The starting design was an antibody Fv directed at bacterial 30S ribosomal protein S9.

Target sequence: MEHAVGTRKRAVAKVWLLPGPGEFSINGKKIDEYLKRRDLVELALRPLHLTESVSKLDVKVQVSGGGVSAQASAISFGIARALVKHEPTYQKQLKDAGLLTRDSREKERMKYGLAKRRKSFQWTKR

Starting design: VH: QVQLVQSGAEVKKPGASVKVSCKASGYTFTRYFMHWVRQAPGQGLEWMGYILPRYDLIKYNEKFKGKATMTSDTSASTAYMELSSLRSDDTAVYYCARVGSRTRALEYWGQGTTVTVSS VL: DIVMTQSPSTLSASVGDRVTITCKASQSIYKVLAWYQQKPGKAPKLLISDASTLQSGVPSRFSGSGSGTEFTLTISSLQPDDFATYFCQQSVLHPNTFGQGTKLEIK

The two are predicted to dock like this:
């Protein structure tokens, strides 16, 4: 059982993956009943679709906040993160699809922040 | 016993269409992606794409977009592939195939459908 | 697209020989590689999945190895039934792609 969290705007999706025949629930409802719109269902399923995992894993989602479109995106990110924990060989495929990168500016800020710490550390050098 | 049984050979003239069928049995048809693979005479294998019947999720190899249309009929446990505007270089054997339960490899194959396009 | 390149294209060998077929990927596919055997007029038959996992009912003289970009299929002692065409396939990225094939012929 793998667990991960996906976020988009104000939406937060807690995702659990279990071995199973492909059951998919969101807040206790089937994915079609919760999201209703086909485009949102396809968005949420995208990581499973790309890795051909739809029929091989059960998905449980607890999602809150934001609108339904933001929730679908958050679910997609959460599933992608959980899939990589489950099977690391999915990482390139999911990364190339943009499903593992939350915000490139956040990553660059983290790198820049670490570089500033190193510059300060180098300046005092221990 | 997973079985994939395809429709019979077709001979077509350029510009026509053909619809190849693949009837599945021995498993829950809607749960698994059905892949299509082609093999031109004396050539290797080319992945054309797949369909997942449960959600009507379809992925085409870009090379075959506009040429191939994949559909399914869940009540008949049958996948279809239609080829439009046939040309002589569409002459090939077309296979349906399904992955194994524990692998990403194509474990189950139909017998193939030969489509011949000649004037 | 990930290009899968097999070598050799044709291999002539005798019953009892040890043969090796190589498959190279244009980028890492980890171990997500399958080997298929195909005889004339027949659908491909899966021999090996995940680079080295032998499928049920496939003789133990077949083995596979490799990871990343280079993979091999080995037949330790050829039998008459092994003369066929062999294909590798990656399924890490779409489009899934096959090698161009290796025809194994009787010498």
């Amino acid at each position: 059982m793998e667990h991960a969290v996906g976020t988009r705007k104000r939406a937060v999706a807690k995702v659990w993956l279990l071995p199973g025949p492909g059951e998919f629930s969101i807040n206790g409802k089937k994915i079609d009943e919760y999201l209703k719109r086909r485009d949102l269902v396809e968005l949420a399923l995208r990581p499973l679709h790309l890795t051909e995992s739809v029929s091989k894993l059960d998905v449980k989602v607890q999602v809150s906040g934001g609108g339904v479109s933001a929730q679908a995106s958050a679910i997609s990110f959460g599933i992608a993160r959980a899939l990589v924990k489950h099977e690391p060989t999915y990482q390139k495929q999911l990364k190339d699809a943009g499903l593992l990168t939350r915000d490139s500016r956040e990553k660059e800020r983290m790198k820049y922040g670490l570089a500033k710490r190193r510059k300060s550390f180098q300046w005092t050098k221990r | 016993q997973v079985q994939l049984v395809q429709s019979g050979a077709e001979v077509k003239k350029p510009g026509a269409s053909v619809k190849v069928s693949c009837k599945a049995s021995g498993y829950t048809f809607t749960r698994y992606f059905m892949h299509w693979v082609r093999q031109a005479p004396g050539q290797g294998l080319e992945w054309m794409g797949y369909i997942l019947p449960r959600y009507d999720l379809i992925k085409y190899n870009e090379k075959f977009k506009g040429k191939a249309t994949m559909t399914s009929d869940t009540s008949a446990s049958t996948a279809y592939m239609e080829l439009s505007s046939l040309r002589s270089d569409d002459t090939a054997v077309y296979y349906c195939a399904r992955v194994g339960s524990r692998t990403r490899a194509l474990e189950y194959w139909g017998q193939g459908t030969t489509v011949t396009v000649s004037s | 697209d990930i290009v899968m390149t097999q070598s050799p294209s044709t291999l002539s060998a005798s019953v009892g020989d040890r043969v090796t077929i190589t498959c190279k990927a244009s980028q890492s596919i980890y171990k997500v590689l399958a080997w298929y055997q195909q005889k004339p007029g027949k659908a491909p038959k899966l021999l090996i999945s995940d680079a080295s996992t032998l499928q049920s009912g496939v003789p133990s003289r077949f083995s596979g190895s490799g990871s990343g970009t280079e993979f091999t299929l080995t037949i330790s002692s050829l039998q008459p039934d092994d003369f066929a065409t062999y294909f590798c396939q990656q399924s890490v990225l779409h489009p899934n792609t096959f090698g161009q094939g290796t025809k194994l012929e009787i010498k």

Every structure and outcome described here was computed, and none was confirmed by experiment. Residues are numbered sequentially along each chain, not by an antibody convention, and binder residues are labelled heavy or light.

The Fv sat over target residues 49 to 56, where a helix runs into a loop. Heavy Phe33 and Tyr50 lay against target His49 and Glu52, while heavy His35 and light His94 hydrogen-bonded to that glutamate. On one side, CDR-H2 reached target Gly22, Arg38, Leu45 and Val54. On the other, heavy Arg104 and light Tyr30, Val32 and Leu93 met the target helix spanning Thr89 to Gln93.

## Design 1: heavy 32 and 58

Checked in silico, heavy Tyr32→His together with heavy Ile58→Asn looked like a large upgrade on the starting design. In CDR-H1, Tyr32 had only grazed target Ser55, whereas the histidine settled against it. In CDR-H2, position 58 had little contact with target His49 either way. The smaller ring may have fitted better beside the target loop, although the pairing prevented crediting either swap alone. Both were carried forward.

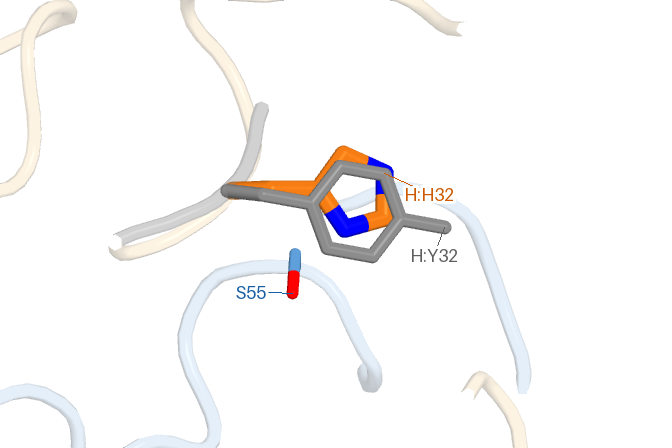
Heavy Tyr32→His beside target Ser55, with the old side chain in gray, the new one in orange and the target in blue. The close-ups each come from a single predicted structure, whose polar contacts are dashed; the text goes by what most predictions agree on, which may be fewer bonds.

## Design 2: heavy 57

Predicted affinity after heavy Leu57→Phe was reduced relative to the best design so far. Both side chains rested on target Glu42 and His49 from CDR-H2, but the surrounding contacts changed. Target His49 lost heavy Tyr50 and met heavy Leu52 and Tyr55 instead, and light His94 lost its hydrogen bond to target Glu52. The bulkier ring probably disturbed this closely fitted patch. Leucine was retained.

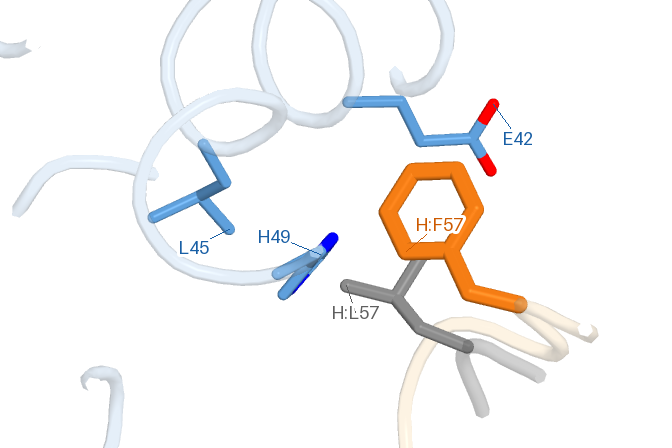
Heavy Leu57→Phe with target Glu42, Leu45 and His49.

## Design 3: heavy 54 and light 92

When heavy Arg54→Asn and light Val92→Asn were put into the binder, predicted affinity fell sharply. Heavy Arg54 had hydrogen-bonded from CDR-H2 to the backbone of target Gly22, while light Val92 in CDR-L3 had skimmed target Thr89 and Gln93. The variant could not be placed reliably, so its contacts were unknown. Asparagine may have been too short to replace the arginine, but either swap could have caused the loss. Neither was kept.

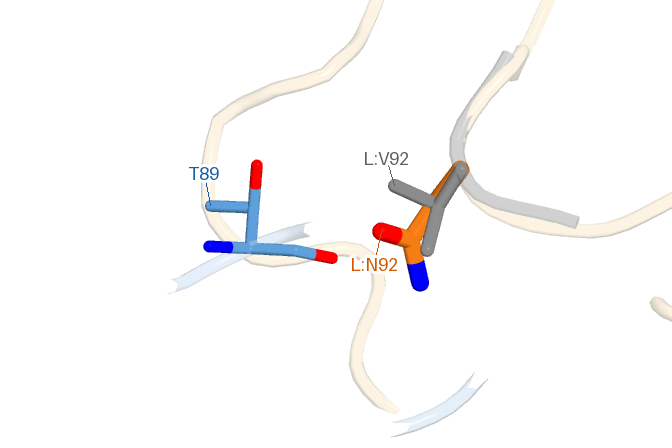
Light Val92→Asn near target Thr89, with the variant laid onto the earlier design's pose.

## Design 4: heavy 104

The model suggested that heavy Arg104→Tyr left affinity far lower than before. This CDR-H3 arginine had hydrogen-bonded to target Thr89 and leaned on target Tyr90, and no dependable arrangement emerged with tyrosine. A rigid, neutral ring was presumably a poor substitute for a flexible, positively charged hydrogen-bond donor. Arginine stayed.

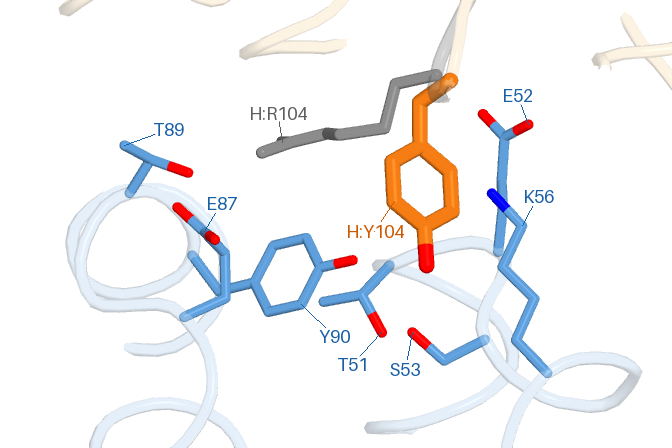
Heavy Arg104→Tyr superimposed on the earlier design's pose, with target residues including Glu52, Glu87, Thr89 and Tyr90.

## Design 5: light 30

Predicted binding after light Tyr30→Ala was better than that of the best design so far. The CDR-L1 tyrosine had lain against target Thr89, which alanine scarcely reached. Elsewhere, however, heavy Leu57 gained a backbone hydrogen bond to target His49, and light His94 came against target Gln93. Removing the ring may have let the Fv seat more favorably, outweighing the contact given up. The swap was carried forward.

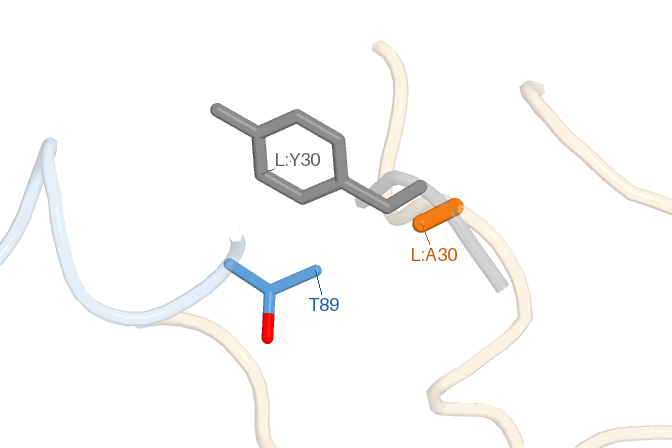
Light Tyr30→Ala beside target Thr89.

## Design 6: light 94

In the light His94→Asn variant, predicted recognition of the target was far poorer. From CDR-L3, the histidine had nestled against target Leu50 and Gln93, with its backbone hydrogen-bonded to the latter. The variant yielded no trustworthy complex. Asparagine can mimic some of histidine's hydrogen bonding but lacks its ring, which suggested that polarity alone was insufficient here. The swap was dropped.

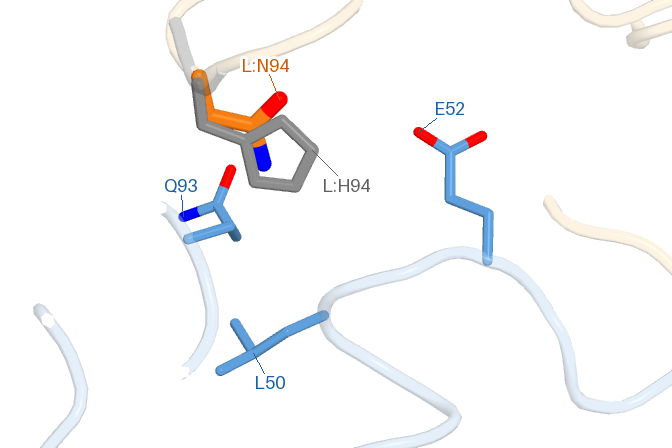
Light His94→Asn laid onto the earlier design's pose, with target Leu50, Glu52 and Gln93.

## Design 7: light 94

Checked in silico, light His94→Tyr looked like a large downgrade. The position of the Fv became uncertain, leaving it unclear whether tyrosine could take over the contacts with target Leu50 and Gln93. Read alongside the asparagine result, this suggested that the site suited a compact, polar ring, and that a larger aromatic group did not fit. Histidine was retained.

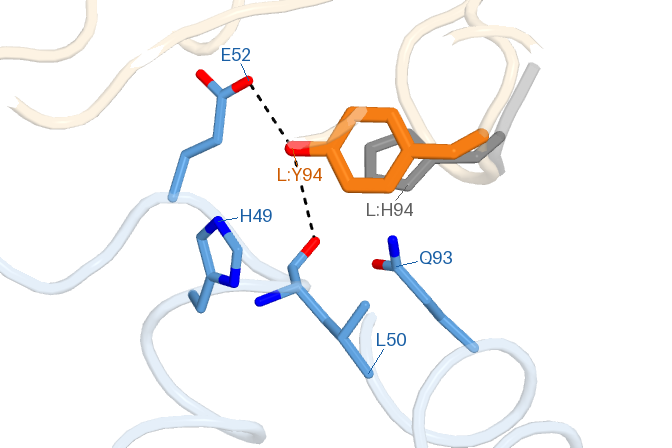
Light His94→Tyr with target His49, Leu50, Glu52 and Gln93.

## Design 8: heavy 55 and light 94

Predicted affinity after heavy Tyr55→Ile and light His94→Gly was greatly reduced. Heavy Tyr55 in CDR-H2 had covered target Leu45 and hydrogen-bonded through its backbone to target Arg38. No reliable structure was obtained for the variant. Glycine removed the side chain that had met target Leu50 and Gln93, a plausible cause given the other results at light 94, but the effect of the isoleucine could not be separated. Both swaps were discarded.

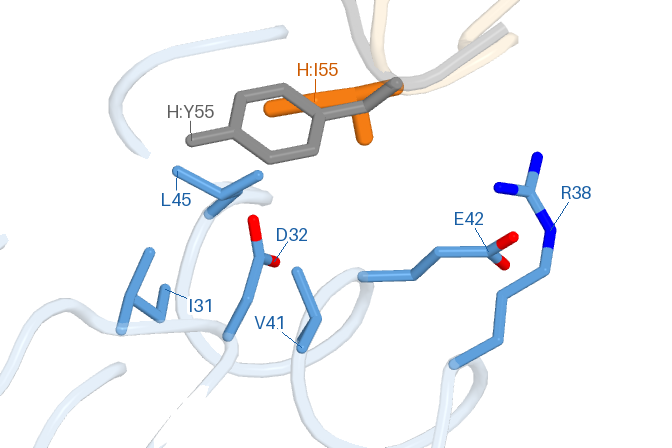
Heavy Tyr55→Ile overlaid on the earlier design's pose, with target residues including Ile31, Arg38, Glu42 and Leu45.

## Design 9: heavy 99 and light 92

When heavy Val99→Arg and light Val92→Asn were introduced, modelled affinity fell steeply. Both valines had made only marginal contact, the heavy one from CDR-H3 with target Glu52 and Lys56, and the light one with target Thr89 and Gln93. The variant had no well-defined placement, and the contacts did not explain the loss. Arginine might have been crowded, though light Val92→Asn was also shared with design 3. Both valines stayed.

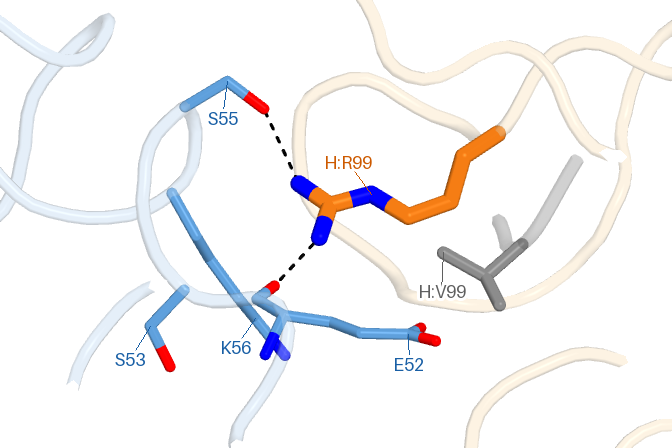
Heavy Val99→Arg with target Glu52, Ser53, Ser55 and Lys56.

## Design 10: heavy 33

The model suggested that heavy Phe33→Tyr left affinity higher than before. The CDR-H1 ring remained against target His49 and Glu52, gave up target Val54 and added a hydrogen bond to His49. Heavy Arg54 regained its bond to the target Gly22 backbone, and the backbone bond to target His49 passed from heavy Leu57 to heavy Asn58. The added hydroxyl probably supplied a polar partner while preserving most of the aromatic fit. Tyrosine was carried forward.

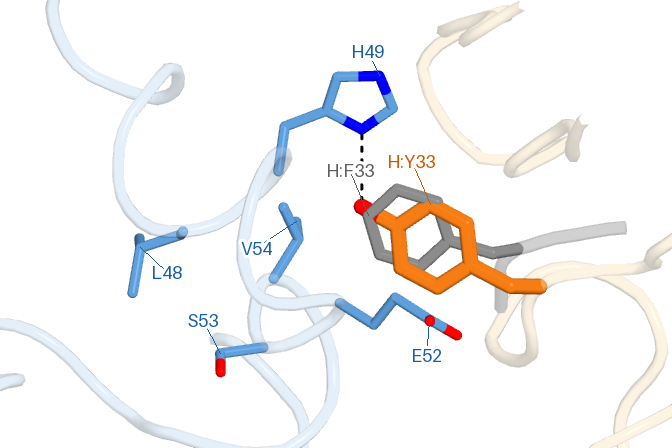
Heavy Phe33→Tyr with target Leu48, His49, Glu52, Ser53 and Val54.

## Design 11: heavy 52

Computed binding after heavy Leu52→Phe was far worse than that of the best design so far. The CDR-H2 leucine had made a hydrophobic contact with target Val54. Phenylalanine kept it and extended to target Ser55, but heavy Arg54 lost its hydrogen bond to the target Gly22 backbone. The extra bulk may have displaced the neighboring part of CDR-H2, so touching more of the target brought no benefit. Leucine was retained.

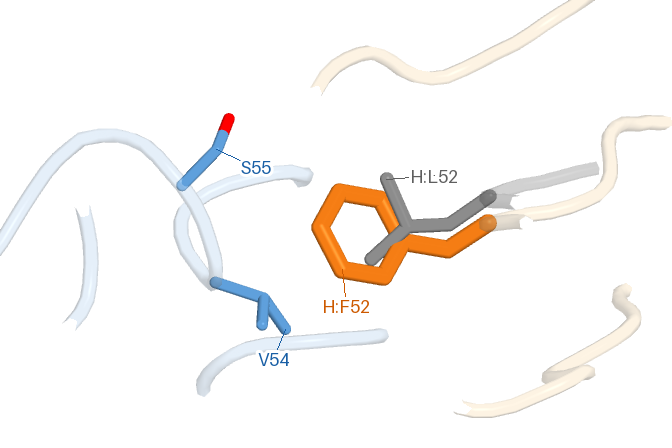
Heavy Leu52→Phe beside target Val54 and Ser55.

## Design 12: heavy 54

In the heavy Arg54→Thr variant, predicted recognition was poorer. Arginine had hydrogen-bonded to the backbone of target Pro21 and Gly22, whereas threonine found no consistent partner. Made alone, this swap supported the inference from design 3 that a short polar side chain could not span the distance to that target loop. Arginine stayed.

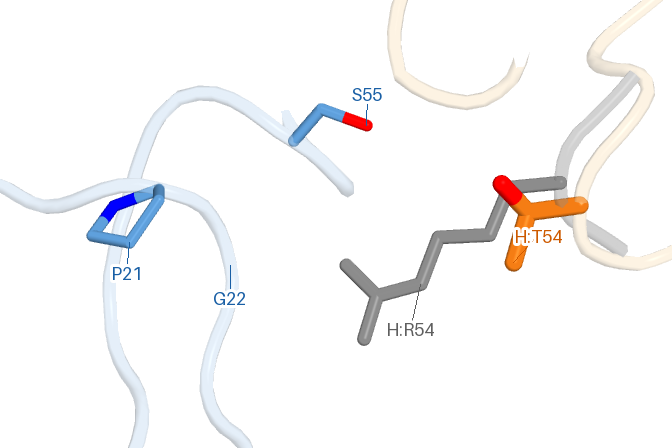
Heavy Arg54→Thr with target Pro21, Gly22 and Ser55.

## Design 13: heavy 58 and light 27

Checked in silico, heavy Asn58→Ile with light Gln27→Asp looked like an upgrade. Heavy 58, now back to its starting residue, bonded to target His49 through its backbone with either side chain. In CDR-L1, Gln27 had only brushed target Lys92, while the negatively charged aspartate formed a salt bridge with it. That charge pair was the likelier source of the gain, although no design isolated it. Both swaps were carried forward.

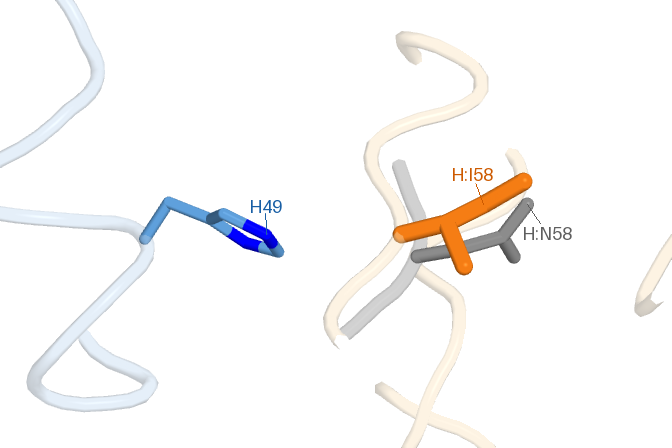
Heavy Asn58→Ile beside target His49.

## Design 14: heavy 104

Predicted affinity after heavy Arg104→Trp was reduced. By this stage the arginine formed a salt bridge with target Glu87 in addition to meeting Thr89 and Tyr90. Tryptophan instead hydrogen-bonded to the backbone of target Thr51 and Glu52 and lay against Glu52 and Lys56, and the Fv shifted.

Heavy Arg31 gained a salt bridge with target Glu23, and the backbones of heavy Gly100 and Thr103 bonded to target Lys56. Meanwhile, light Asp27 and Leu93 parted from target Lys92, and light Val32 from target Thr89. The new contacts apparently failed to make up for those lost along that helix, and the swap was dropped.

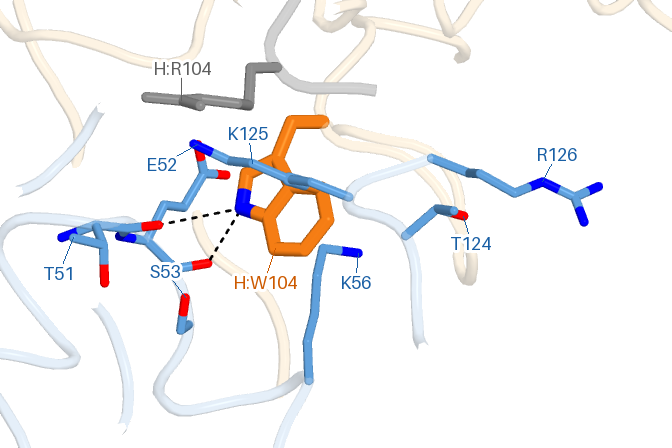
Heavy Arg104→Trp with target residues including Thr51, Glu52, Ser53 and Lys56.

## Design 15: heavy 33 and 54

When heavy Tyr33→Arg and heavy Arg54→Asn were put into the binder, predicted affinity fell markedly. The tyrosine had rested on target His49 and Glu52 and hydrogen-bonded to the side chain and backbone of His49, while heavy Arg54 had reached the target Gly22 backbone. No credible pose was found for the variant. Losing the central ring and shortening heavy 54 could both have contributed. Neither swap was kept.

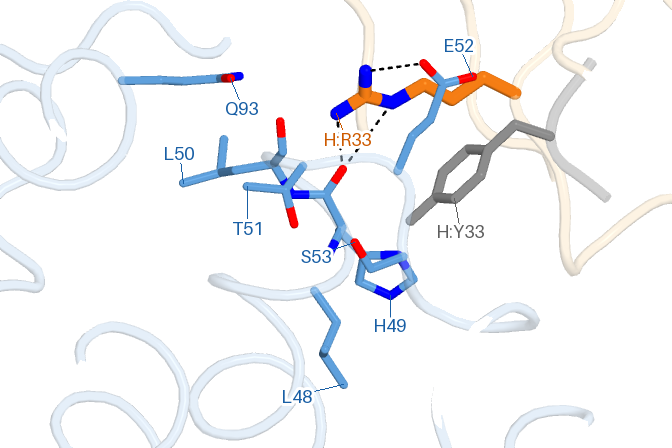
Heavy Tyr33→Arg with target residues including His49, Leu50, Glu52 and Gln93.

## The final design

Design 13 was the best overall, with a confidently modelled interface and predicted binding far better than at the start. It differed from the starting design by heavy Tyr32→His, heavy Phe33→Tyr, light Gln27→Asp and light Tyr30→Ala.

Final design: VH: QVQLVQSGAEVKKPGASVKVSCKASGYTFTRHYMHWVRQAPGQGLEWMGYILPRYDLIKYNEKFKGKATMTSDTSASTAYMELSSLRSDDTAVYYCARVGSRTRALEYWGQGTTVTVSS VL: DIVMTQSPSTLSASVGDRVTITCKASDSIAKVLAWYQQKPGKAPKLLISDASTLQSGVPSRFSGSGSGTEFTLTISSLQPDDFATYFCQQSVLHPNTFGQGTKLEIK

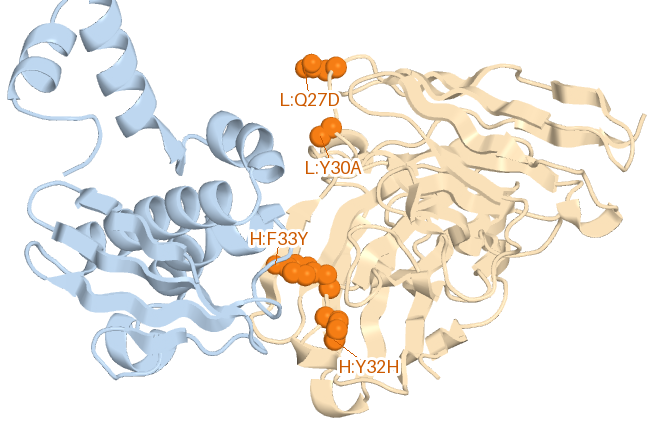
The whole final complex, with the target in pale blue, the binder in pale orange and the side chains that differ from the start as orange spheres.

## What the predictions favored

At the center, the predictions favored polar rings around target His49, Leu50 and Glu52, specifically tyrosine at heavy 33 and histidine at light 94. Heavy His35 and Tyr50 also hydrogen-bonded to this patch, though neither was varied. On the flanks, they favored long, positively charged donors, with heavy Arg54 reaching the target Gly22 backbone and heavy Arg104 engaging target Glu87, Thr89 and Tyr90.

Leucine suited heavy 52 against target Val54, and heavy 57 along the target helix from Glu42 to His49. A small residue was preferred at light 30. Aspartate at light 27, opposite target Lys92, and histidine at heavy 32 accompanied predicted gains, but only in paired swaps.

The predictions argued against phenylalanine at heavy 52 or 57, short polar residues at heavy 54, aromatic residues at heavy 104 and replacing light His94. Arginine at heavy 33 or 99, isoleucine at heavy 55 and asparagine at light 92 appeared only in unfavorable pairs, so they warranted caution on weaker evidence.